Target, the phosphocarrier protein HPr from Hungatella: MQMARTRLLEDLHARPAIRFSKICSGFQSEVKIITENGSVLDGKNFIELLGKYAKKGQEIIVISEGKDEREALQAAMAFLKGE

Starting nanobody, numbered sequentially along the chain: QVQLQESGGGLVQAGGSLRLSCAASGGTSRIFVMAWFRQAPGKAREFAAGISWVTGRTDYEDSVKGRFTISRDNAKNTMYLQMNSLKPEDTAVYYCAAQANPGYVRYEDESDYNYWGKGTQVTVSS

The two are predicted to dock like this:
Amino acid sequence: MQMARTRLLEDLHARPAIRFSKICSGFQSEVKIITENGSVLDGKNFIELLGKYAKKGQEIIVISEGKDEREALQAAMAFLKGE
Amino acid sequence: QVQLQESGGGLVQAGGSLRLSCAASGGTSRIFVMAWFRQAPGKAREFAAGISWVTGRTDYEDSVKGRFTISRDNAKNTMYLQMNSLKPEDTAVYYCAAQANPGYVRYEDESDYNYWGKGTQVTVSS
């Protein structure tokens, strides 16, 4: 299991949420987001991200767990950092 | 600031069962992984079982796989270890451990855990 913190550059909502979930779904590992208020979101489930989205400026924790967890975390973090 | 309290240890005959509990307390620290480690007399402490507090994924040492079941109750901040088909080789002090800092966690690596309980004795008689 790998984890990293980041502060959101934009709301993880609408198109960013869809694009994020598509990136995460390219990996076998689970990808979770812990929001600033402690909610746990499935990074592969854009419906869940749209319903309980994390807002610009909030600190989140991204967690990946599985066979390709390093690659999954790197891809998720690159997207969130605007890379 | 996380405090871990084990319970449920004791004396049991071979083939018997025990259920260990580990209650976590000590404020608002987020726990990411909890595990059971054990130390047999004259041996190094070794990994037995671990569970992710986030994903629910479990991992087991090969010698306990199929006999031990780790579980969690997030509402009570409590981890359980159901130990079935106990053998004399399972005799050890069982320690609860938690990792509460973001980072890389290897379930079996005790150096990745920042909080430890005082342990509970399990004795399996032949």
């Amino acid at each position: 299991m790998q984890m990293a913190r980041t502060r959101l550059l934009e709301d993880l909502h609408a198109r960013p949420a869809i694009r994020f979930s598509k990136i995460c779904s390219g990996f076998q590992s689970e990808v979770k987001i812990i929001t600033e208020n402690g909610s746990v979101l499935d990074g592969k489930n854009f419906i869940e991200l749209l319903g309980k989205y994390a807002k610009k400026g909030q600190e989140i924790i991204v967690i990946s767990e599985g066979k390709d967890e390093r690659e999954a975390l790197q891809a998720a973090m690159a997207f969130l950092k605007g890379e | 600031q996380v405090q871990l309290q084990e319970s449920g240890g004791g004396l049991v005959q071979a083939g018997g069962s025990l259920r260990l509990s580990c209650a976590a307390s000590g404020g608002t620290s987020r726990i990411f992984v909890m595990a059971w480690f054990r130390q047999a007399p004259g041996k190094a402490r070794e990994f037995a079982a671990g569970i992710s507090w986030v994903t629910g994924r479990t991992d087991y040492e090969d010698s306990v796989k199929g006999r031990f079941t780790i579980s969690r109750d997030n509402a009570k901040n409590t981890m359980y270890l159901q130990m079935n088909s106990l053998k004399p080789e399972d005799t050890a002090v069982y320690y609860c451990a938690a990792q509460a800092n973001p980072g890389y966690v290897r379930y079996e690596d005790e150096s990745d855990y920042n909080y430890w309980g005082k342990g509970t004795q399990v004795t399996v008689s032949s």

All structures and binding effects here are predictions from computer models of the interface, and none has been measured.

## Variant 1: R57V/Y107S

The binder's R57, in CDR2, packs against target E65, and its Y107, in CDR3, hydrogen-bonds to the same glutamate. With both replaced, predicted binding is weaker, and the starting design remains the running best. No reliable pose emerges. The shorter side chains may fail to reach E65, though their effects cannot be separated here.

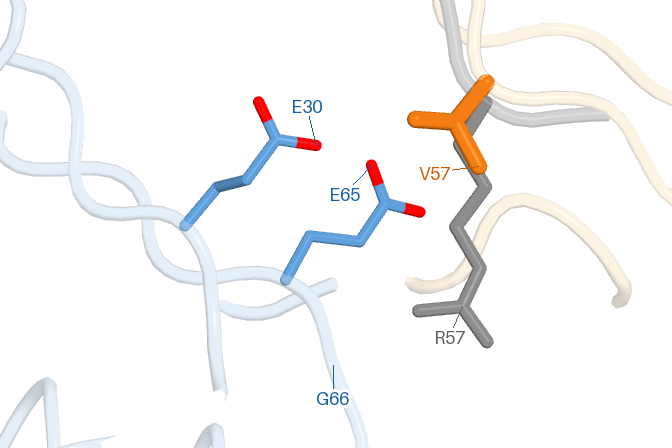
R57V overlaid on the earlier pose near target E30, E65 and G66, with the old side chain gray, the new one orange and target residues blue. The close-ups each come from a single predicted structure, whose polar contacts are dashed; the text follows the consensus of the predictions, so the two can differ.

## Variant 2: V105F

V105 in CDR3 forms a backbone-to-backbone hydrogen bond with target M1. The modelled interface deteriorates with phenylalanine, and the binder's placement becomes uncertain. Valine favors an extended backbone, and a bulky ring may disturb the pairing with the target's first strand.

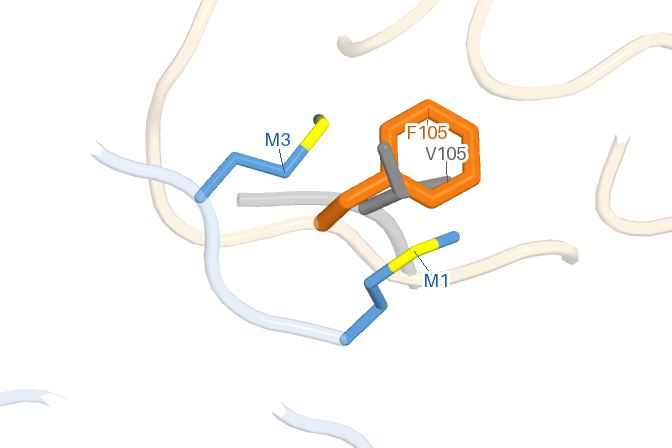
V105F with target M1 and M3.

## Variant 3: G103I

Binder G103, also in CDR3, hydrogen-bonds through its backbone to that of target M3. The isoleucine variant is predicted to bind worse and has no dependable pose. Glycine permits close approach and unusual backbone angles, either of which this pairing may need.

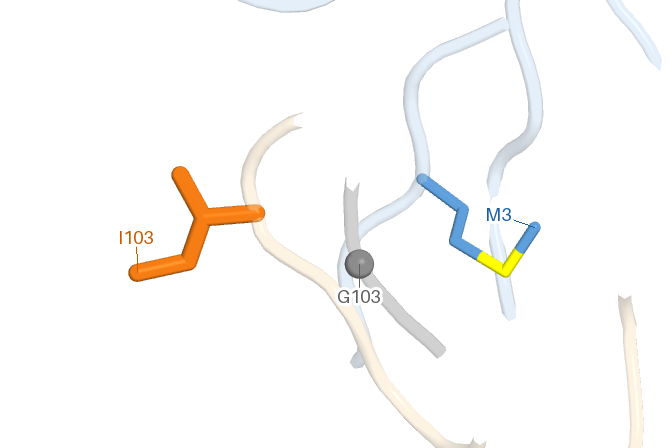
G103I beside target M3.

## Variant 4: S52G/G103I

S52 in CDR2 only grazes target M1 and E65, while G103 pairs with the M3 backbone. Predicted binding is weaker, with no settled pose. G103I is unfavorable by itself, so this says little about S52G beyond its failure to compensate.

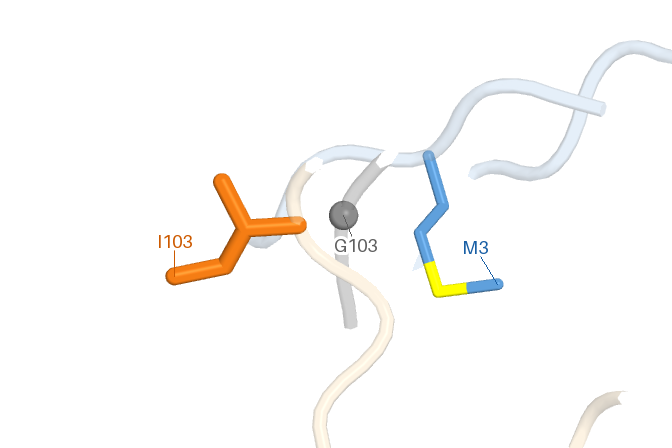
G103I, from the double replacement, beside target M3.

## Variant 5: F32L

F32 in CDR1 rests on a hydrophobic patch formed by target M3, I34, I61 and I63. With leucine, the modelled interface deteriorates and the binding geometry is uncertain. Leucine is also nonpolar, but probably cannot cover these strand residues as a broad, flat ring does.

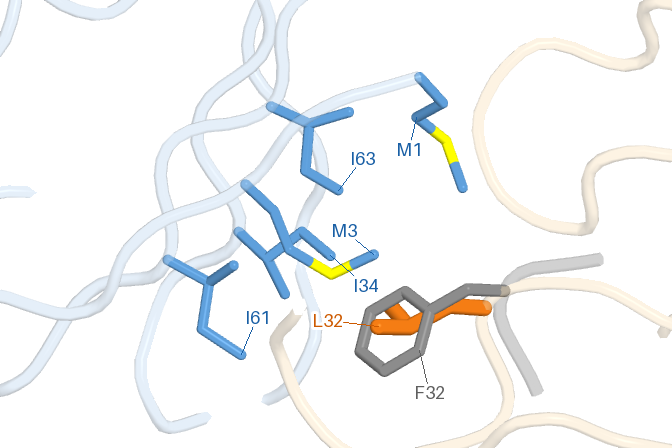
F32L among target M1, M3, I34, I61 and I63.

## Variant 6: G103R/V105R

Binder G103 and V105 supply the backbone hydrogen bonds to target M3 and M1. The double arginine variant is predicted to bind worse, and no convincing pose is found. Two long, charged side chains may be hard to fit along this largely nonpolar stretch, although neither is tested alone.

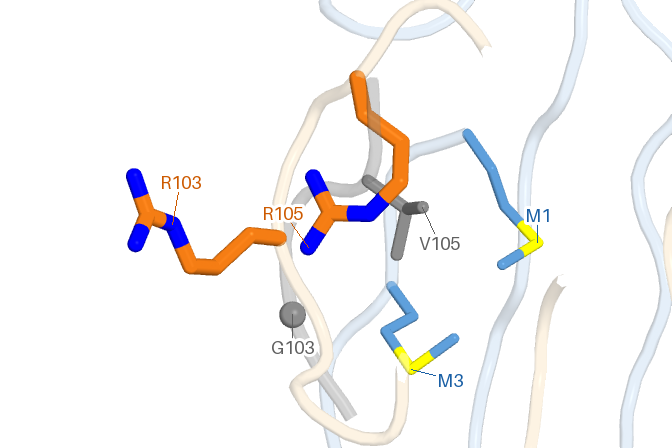
G103R and V105R with target M1 and M3.

## Variant 7: S52D

The binder's small, neutral S52 lies at the fringe of target M1 and E65. Aspartate makes predicted binding weaker and leaves the pose unresolved. A carboxylate could be repelled by E65, or simply be difficult to bury here.

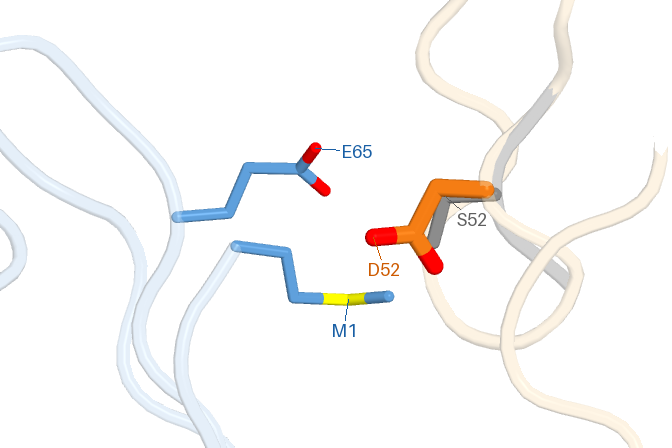
S52D overlaid on the earlier pose near target M1 and E65.

## Variant 8: G103F

Phenylalanine replaces the CDR3 glycine that pairs with the backbone of target M3. The modelled interface deteriorates, with no trustworthy placement of the binder. Together with the isoleucine and arginine variants, this suggests that position 103 has little room for a large side chain.

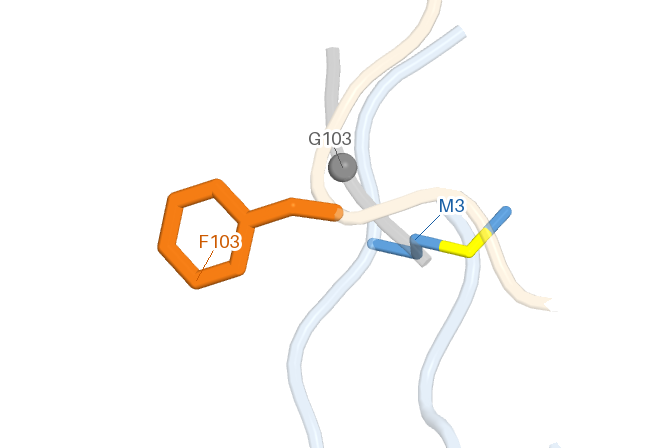
G103F beside target M3.

## Variant 9: S52R

Arginine takes the place of binder S52, which brushes target M1 and E65. This variant is predicted to bind worse and gives no reliable pose. Since both charges fare poorly, limited space or the cost of burying a charge is a likelier explanation than repulsion from E65 alone.

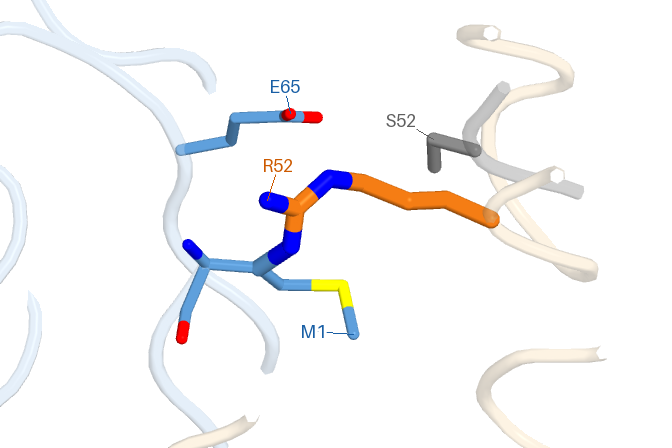
S52R near target M1 and E65.

## Variant 10: Q99V

Q99 in CDR3 makes only marginal contact with target M3. With valine, predicted binding is stronger, and this variant becomes the running best. V99 has no consistent contact with the target, so the contacts do not explain the gain. A compact, branched residue might help shape the base of the loop.

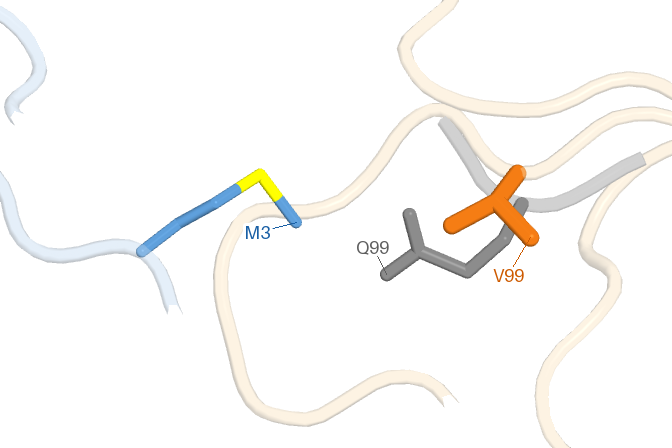
Q99V with target M3.

## Variant 11: Y107L

On the running best, leucine replaces the CDR3 tyrosine that hydrogen-bonds to target E65. Predicted binding is much weaker, so Y107 stays. The pose is no longer well defined. Leucine lacks both the ring and the hydroxyl, and the earlier variant containing Y107S also fits a need for tyrosine's reach toward E65.

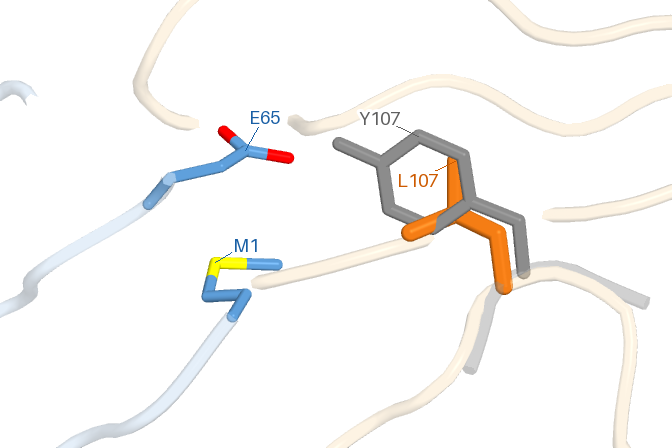
Y107L near target M1 and E65.

## Variant 12: P102V

P102 in CDR3 lightly touches target M3, R5 and I61. The modelled interface improves, and V102 joins V99 in the running best. Valine now packs against all three residues, and binder R57 gains a salt bridge to target E30. The branched side chain probably fills the space beside M3 and I61 better, and releasing proline's constraint may help the neighboring backbone lie along the target strand.

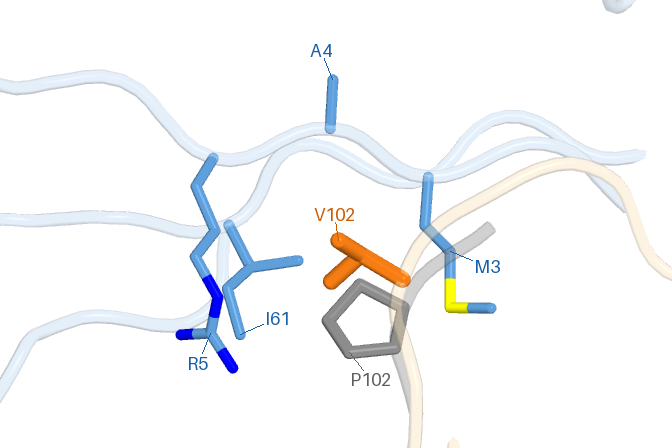
P102V among target M3, A4, R5 and I61.

## Variant 13: R57M

In the running best, binder R57 forms a salt bridge with target E30 and packs against E65. Predicted binding is essentially unchanged with methionine, and R57 is retained. M57 keeps the E65 packing without the salt bridge, while binder V102 picks up contact with target A4. A long side chain against E65 may therefore matter more than positive charge.

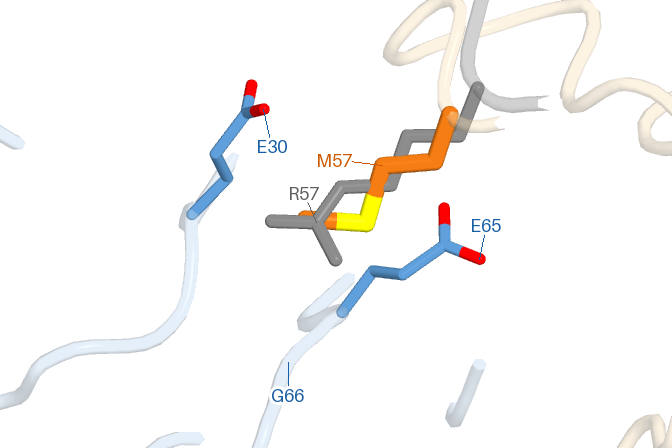
R57M near target E30, E65 and G66.

## Variant 14: N101E/D112S

Both positions are in CDR3, where N101 skims target M3 and D112 has no persistent target contact. The variant is predicted to bind better, and both replacements enter the running best. E101 still only skims M3, and S112 makes no lasting contact. The contacts leave the gain unexplained, and neither replacement can be credited alone.

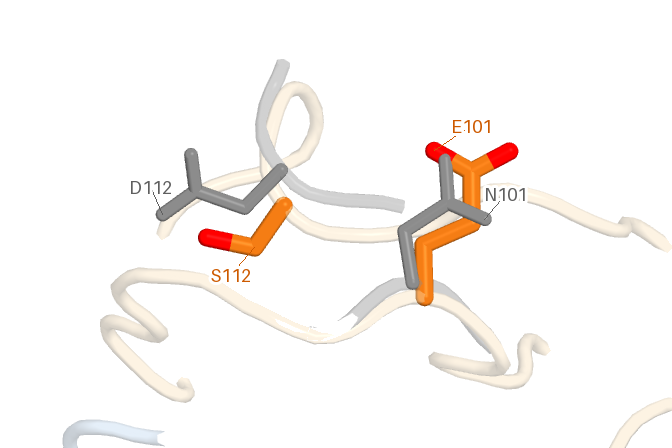
N101E and D112S, with no target residue close enough to be drawn.

## Variant 15: W53L/T58K

Neither W53 nor T58, both in CDR2, is in regular contact with the target. The modelled interface improves, and the pair is carried into the running best. L53 and K58 make no regular contact either, but binder T55 now packs against target E65 as well as hydrogen-bonding to it. A shift in CDR2 could account for this, though which replacement matters is unknown.

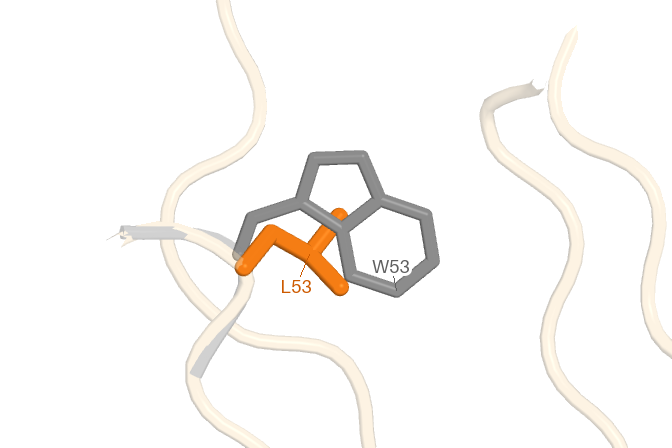
W53L, with no target residue close enough to be drawn.

## Variant 16: T55K/Y107R

Binder T55 and Y107 each hydrogen-bond to and pack against target E65, and T55 also packs against E30. Predicted binding is far weaker, so neither replacement is kept. K55 retains the E30 packing and forms a salt bridge there, while R107 forms one with E65. However, positions 55, 107 and 57 all lose their packing against E65. Exposed salt bridges between flexible side chains seem a poor exchange for that close fit, though the two replacements are not separated.

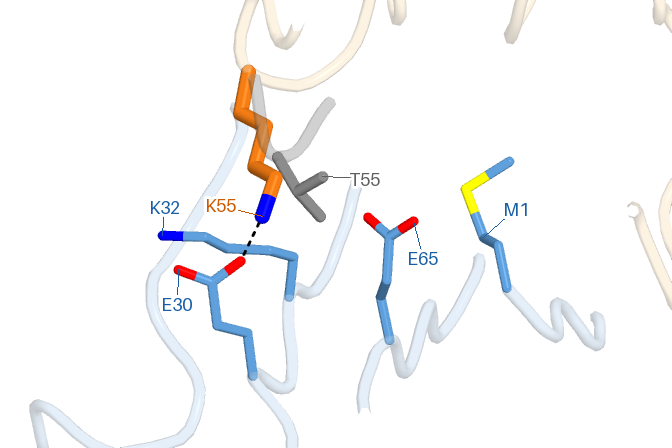
T55K near target M1, E30, K32 and E65.

## Final design

The overall best is variant 15, carrying W53L/T58K/Q99V/N101E/P102V/D112S. It has a confidently modelled interface and is predicted to bind far better than the starting design.

Final sequence: QVQLQESGGGLVQAGGSLRLSCAASGGTSRIFVMAWFRQAPGKAREFAAGISLVTGRKDYEDSVKGRFTISRDNAKNTMYLQMNSLKPEDTAVYYCAAVAEVGYVRYEDESSYNYWGKGTQVTVSS

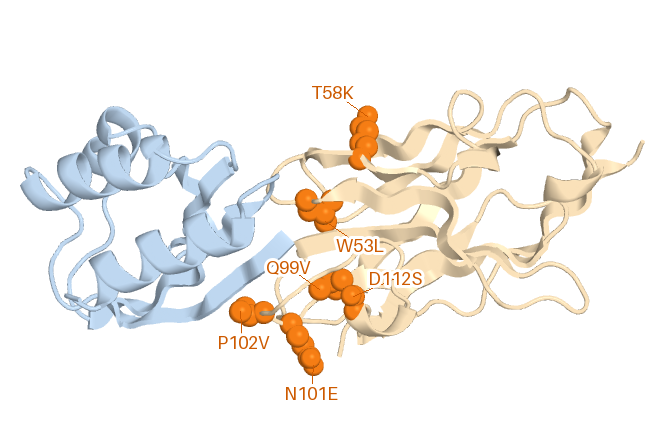
The final complex, with the target pale blue, the binder pale orange and side chains that differ from the start as orange spheres.

## What the predictions favor

Along the target's first strand, the predictions favor backbone pairing from binder G103 and V105 to M3 and M1, with glycine and valine preferred over the bulkier residues tried. On the hydrophobic patch, they favor an aromatic ring at 32 over target M3, I34 and I61, and a compact, branched residue at 102 against M3, A4, R5 and I61.

Around target E65, they favor the neutral hydroxyl groups and close packing of binder T55 and Y107, with a long side chain at 57 that need not be charged. Binder R30, V33, V54 and Y104 complete the interface, contacting target I34 and G38, M1, K32 and I63, and Q2 respectively, but their preferences are untested.

The predictions argue against bulk at 103 or 105, either charge at 52, leucine at 32 or 107, and trading the fit around E65 for salt bridges. They favor preserving those contacts while adjusting nearby loop positions that touch the target little or not at all.